# Minibinder variants against an Enterococcus RelE/StbE toxin

The target was a RelE/StbE family addiction module toxin from Enterococcus.

Target sequence: MLNYRTTKRFDKDVKKLIKQGKPLEKLQTAMDLLINEEELGQEYKLHPLEPKNQIPKRWDMHIGGQSSDWVVIFYYEFEKNTIIFERTGSHSELFK

Starting binder: MPSESEKERLAELARALAEIFAERDGDGPSQVTIDPERLTATVDGEEYTAEEVEGLFDFLNHYR

All structures and binding effects described here were computed, not measured.

## P2A and R15A

Neither the binder's loop residue Pro2 nor Arg15 in its first helix had a lasting target contact. With both changed to alanine, predicted affinity stayed about level. The alanines were equally uninvolved, which probably explains the indifference, although binder Arg24 lost its hydrogen bond to target Thr6. The starting design remained the baseline.

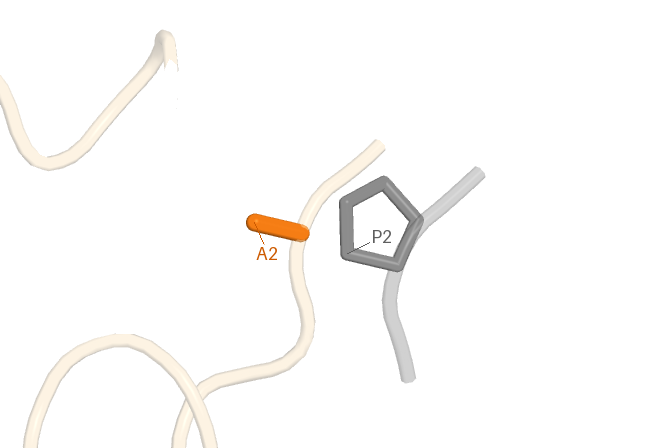
P2A, with the old side chain gray and the new orange; target residues, blue in close-ups, are too distant to appear. The close-ups each come from a single predicted structure, whose polar contacts are dashed; the text counts only contacts that most of the models share.

## Y48Q and F59D

Tyr48, on the binder's third strand, lay against target Lys15, Ile18 and Lys19, while Phe59, on its second helix, nestled among target Phe10, Val14, Leu24, Leu27, Gln28 and Met31. Computed binding went down sharply, and the variant could not be placed reliably. Burying aspartate in a largely nonpolar patch was probably costly, though losing Tyr48 may also have mattered.

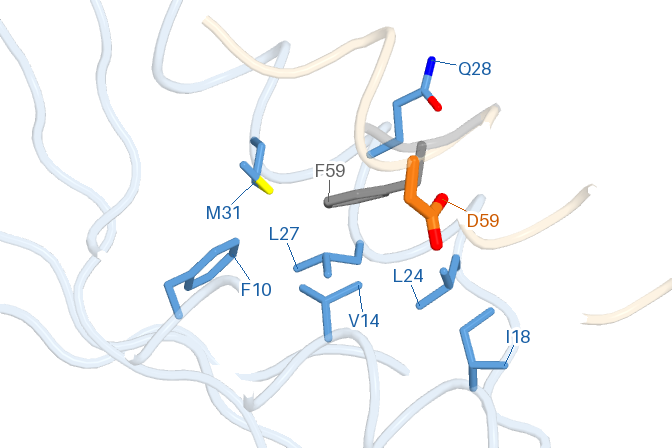
F59D overlaid on the earlier pose, with target Phe10, Val14, Leu24, Leu27 and Met31.

## H62R and Y63F

Late in the binder's second helix, His62 and Tyr63 both hydrogen-bonded to target Gln28 and Asp32, and Tyr63 also touched target Tyr4, Met31 and Ile35. The predicted effect was roughly neutral, so the baseline stood. Arg62 formed a salt bridge with Asp32, and Phe63 retained most of the packing. The ring may therefore matter more than its hydroxyl, unless the new bridge compensated.

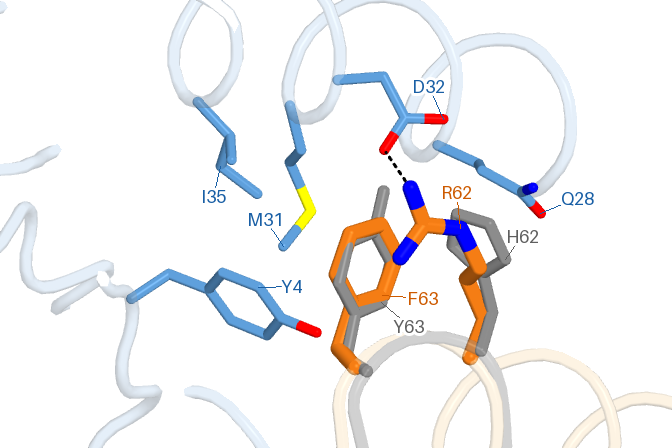
H62R and Y63F beside target Tyr4, Gln28, Met31, Asp32 and Ile35.

## G55W and Y63T

Gly55, in the binder's second helix, grazed target Ile18 and Leu24, whereas Tyr63 covered the target's Met31 and Ile35. Predicted affinity fell steeply, leaving no trustworthy binding arrangement. Threonine may have been too short to replace the ring, and tryptophan may have crowded the interface.

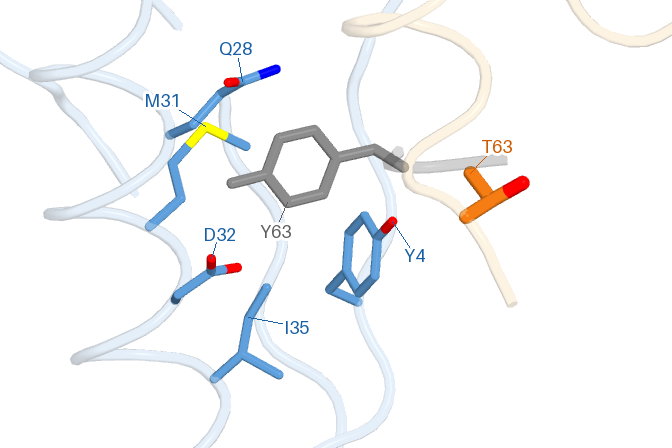
Y63T with target Tyr4, Gln28, Met31, Asp32 and Ile35.

## D44K, E47D, Y48E and Y63D

Binder loop residue Asp44 paired with target Lys15, and Glu47 in the third strand made a backbone hydrogen bond to target Lys19. Binder Tyr48 and Tyr63 supplied aromatic packing. Together these changes were predicted to weaken binding. The pose was uncertain, but plausible causes included the missing rings and repulsion of Lys44 by target Lys15 and of Asp63 by target Asp32.

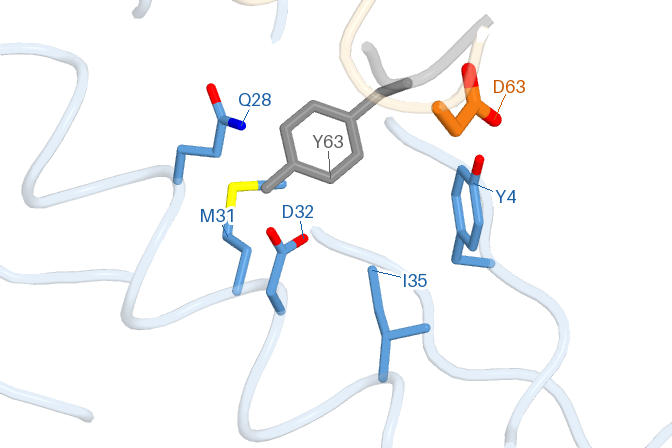
Y63D superposed on the earlier pose, near target Tyr4, Met31, Asp32 and Ile35.

## D25E and V43I

Asp25, in the binder's first helix, rested against target Lys8, and Val43, on its second strand, brushed target Lys15. Predicted affinity rose greatly, and this variant became the baseline. Glu25 formed a salt bridge with Lys15 despite lying near the target's negative Asp11. Binder Phe21 and Ser30 also engaged Lys15, while Ile43 remained peripheral. The longer acid may have helped enclose the lysine, but neither change was tested alone.

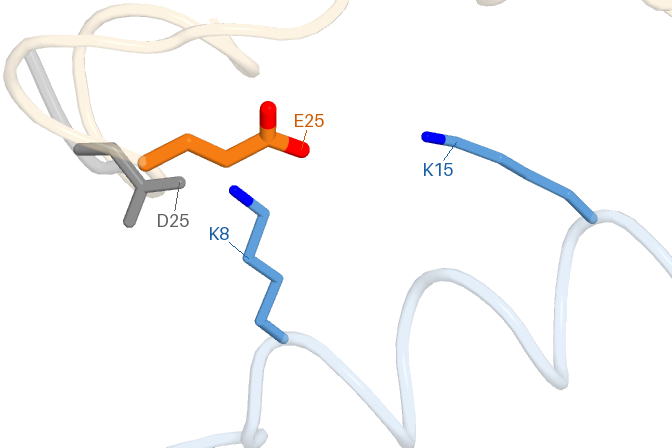
D25E with target Lys8 and Lys15.

## G28D and H62R

Binder loop residue Gly28 skimmed target Lys8, and His62 hydrogen-bonded to target Gln28 and Asp32. Computed binding was essentially unchanged, and neither change was kept. Asp28 gained a backbone hydrogen bond to Lys8, while Arg62 again bridged to Asp32, apparently exchanging polar contacts of similar value.

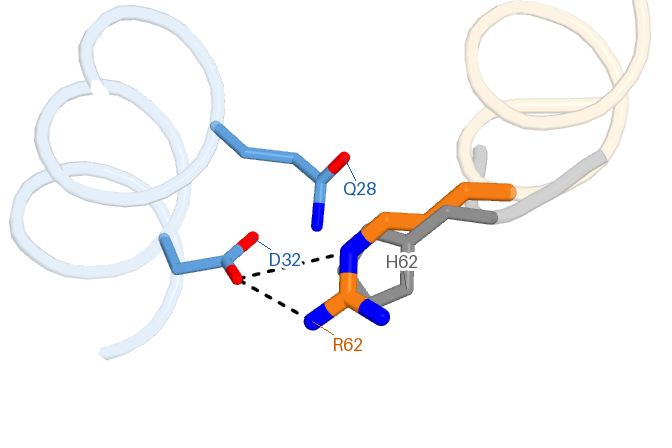
H62R facing target Gln28 and Asp32.

## R24V and F59M

Arg24, on the binder's first helix, hydrogen-bonded to target Thr6 and paired with target Asp11; Phe59 occupied the nonpolar patch. The predicted effect was negative. Val24 touched target Asp11 and Lys12 but made neither polar interaction, and Met59 missed target Leu24. Binder Ser30 and Asp44 also released target Lys15. These losses seemingly outweighed added packing by binder Leu56 and Leu60.

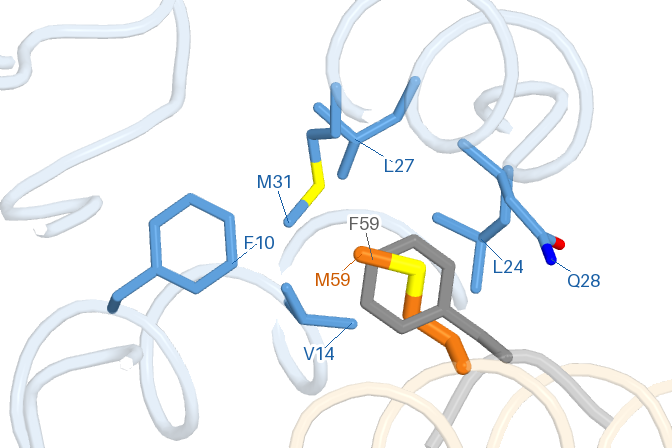
F59M among target Phe10, Val14, Leu24, Leu27, Gln28 and Met31.

## E25N and E52R

Binder Glu25 paired with target Lys15, while Glu52, in the second helix, paired with target Lys19 and touched Ile18. Predicted affinity decreased. Asn25 merely grazed target Lys8, although Arg52 hydrogen-bonded to the backbone of Ile18 and Lys19, and binder Glu46 took over the Lys19 bridge. The unreplaced Lys15 bridge was one likely cost.

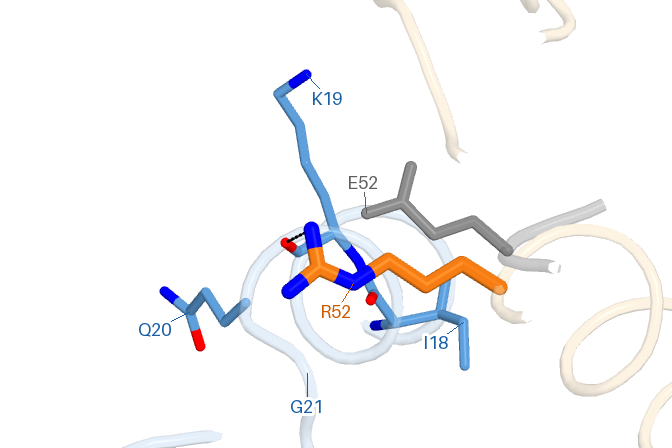
E52R alongside target Ile18, Lys19, Gln20 and Gly21.

## Y48D and L56E

Binder Tyr48 now leaned on target Ile18 and Lys19, and second-helix Leu56 on target Lys15. Introducing the two acids was predicted to weaken binding severely, and no dependable pose emerged. Although lysines attract acids, their hydrocarbon stems and neighboring Ile18 probably needed nonpolar cover.

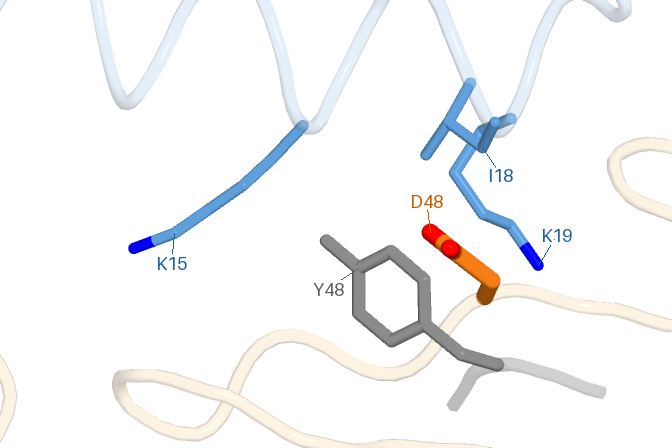
Y48D placed on the earlier pose, with target Lys15, Ile18 and Lys19.

## E47R, E52D, G55R and L60F

Binder Glu47, Glu52 and Gly55 bordered target Ile18 and Lys19, while Leu60, in the second helix, scarcely reached target Asp11. Computed binding went up, and all four changes entered the baseline. Phe60 packed against target Asp11 and Val14, and binder Arg55 and Leu56 against Ile18. Arg47 preserved the backbone hydrogen bond to Lys19; Asp52 kept touching Ile18 but lost the salt bridge. Broader packing may explain the gain, without singling out any change.

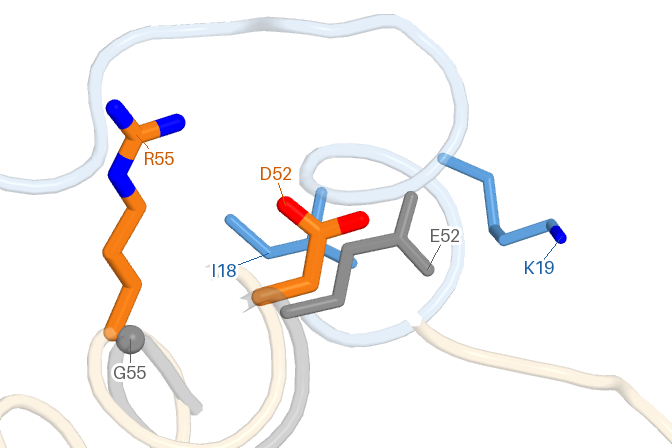
E52D and G55R near target Ile18 and Lys19.

## F21Q, D27Q, L56N and F59Y

First-helix Phe21 and Leu56 of the binder flanked target Lys15, loop residue Asp27 brushed target Lys8, and Phe59 filled the nonpolar patch. A large fall in predicted affinity followed. Gln21 and Asn56 largely left Lys15, as did binder Glu25 and Ser30, and Gln27 had no stable contact. Tyr59 lost target Phe10 and Leu27, suggesting that its hydroxyl suited the patch poorly, though uncovering Lys15 could have mattered as much.

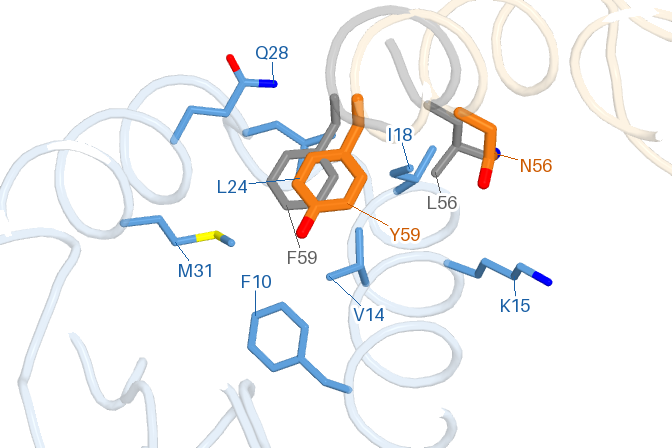
F59Y and L56N with target Phe10, Val14, Lys15, Ile18, Leu24 and Met31.

## F21L, T33S, N61A and H62R

Binder Phe21 touched target Lys15, and His62 engaged target Gln28 and Asp32. First-strand Thr33 and second-helix Asn61 had no persistent target partners. Computed binding went down. Leu21 only grazed Lys15, which also lost binder Ser30 and Ile43, while Arg62 bridged to Asp32 and made a backbone hydrogen bond to target Tyr4. Since H62R had appeared in two neutral variants, loosening around Lys15 seemed the likelier cause.

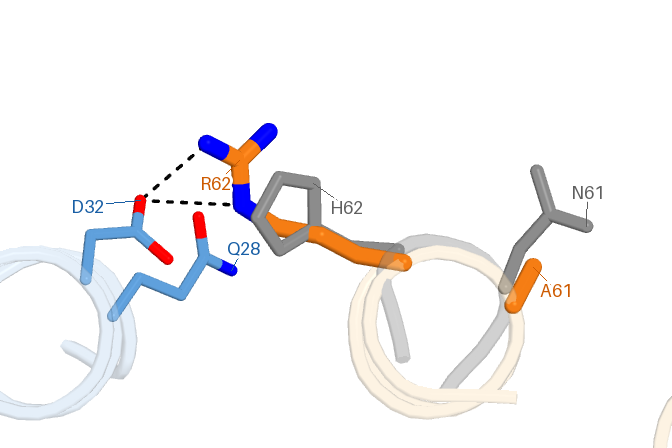
H62R and N61A with target Gln28 and Asp32.

## Y48D and R55I

Binder Tyr48 and Arg55 both contacted target Ile18, with the tyrosine extending to Lys19. The predicted effect was strongly negative. Ile55 still touched Ile18, and Asp48 formed salt bridges with target Lys15 and Lys19. However, binder Glu25 lost Lys15 and Arg24 lost target Thr6. The new charge pairs apparently could not replace the ring and the displaced contacts.

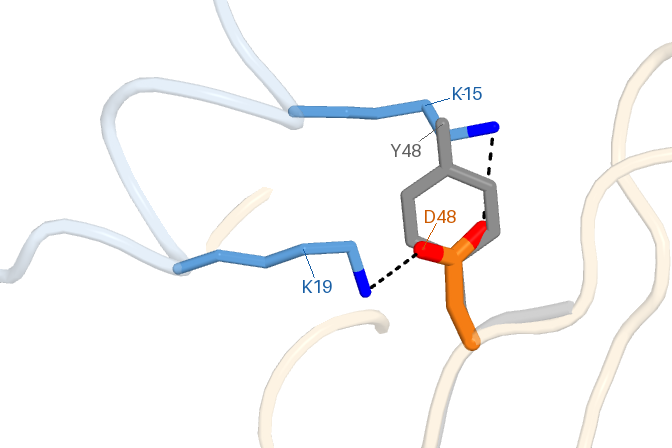
Y48D with target Lys15 and Lys19, the old binder overlaid on the new pose.

## G28E and R55G

Binder Gly28 had no consistent target contact at this stage, and Arg55 lay against target Ile18. Predicted affinity increased, making this variant the baseline. Glu28 only brushed target Lys8, the restored Gly55 skimmed target Ile18 and Leu24, and binder Glu46 gained a bridge to target Lys19. These contacts explained little, though a more negative binder may have suited the lysine-rich surface.

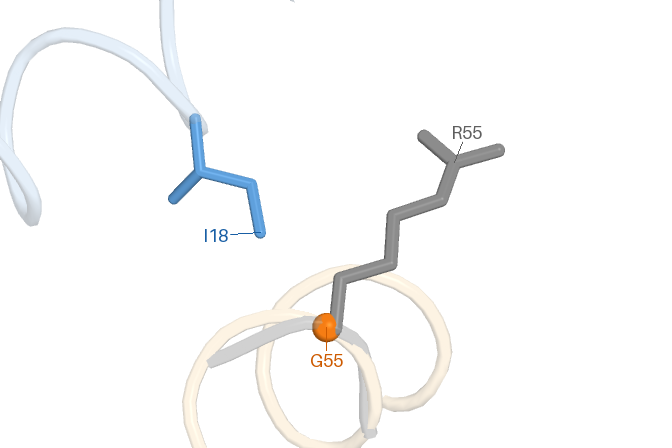
R55G next to target Ile18.

## G55L and Y63M

Binder Gly55 sat lightly by target Ile18 and Leu24, while Tyr63 spanned target Tyr4, Gln28, Met31, Asp32 and Ile35. Predicted affinity fell, and the baseline was retained. Leu55 reached Ile18, but Met63 held only Tyr4 and Met31, and binder Glu46 lost its bridge. Reduced coverage at position 63 probably contributed.

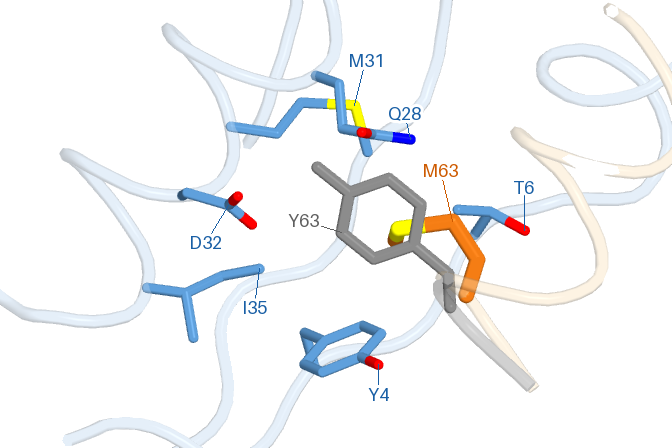
Y63M with target Tyr4, Thr6, Gln28, Met31, Asp32 and Ile35.

## What the predictions favor

The best design carried D25E, G28E, V43I, E47R, E52D and L60F. Its interface was modelled confidently, and its predicted affinity was far above that of the start.

Final binder: MPSESEKERLAELARALAEIFAEREGDEPSQVTIDPERLTATIDGERYTAEDVEGLFDFFNHYR

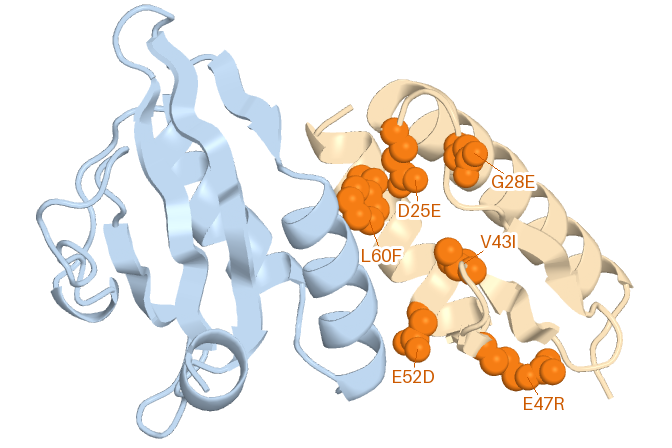
The final complex, with the target pale blue, the binder pale orange and side chains differing from the start as orange spheres.

The predictions favor aromatic packing bordered by polar contacts, although every variant combined changes, so individual preferences remain inferences. On the binder, they point to phenylalanine at 59 for the patch around target Phe10 and Leu27, tyrosine or phenylalanine at 63 for target Met31 and Ile35, and tyrosine at 48 over target Ile18 and Lys19. Binder Phe60 may usefully extend that surface.

Target Lys15 appears best enclosed, with binder Phe21, Ile43 and Leu56 providing nonpolar cover and Glu25, Ser30 and Asp44 meeting its charge. Arginine at binder position 24 suits target Thr6 and Asp11, histidine or arginine serves at 62, and glycine suffices at 55. The predictions argue against replacing the interface rings with acids or smaller side chains, making 56 or 59 polar, or trading nonpolar packing for extra salt bridges.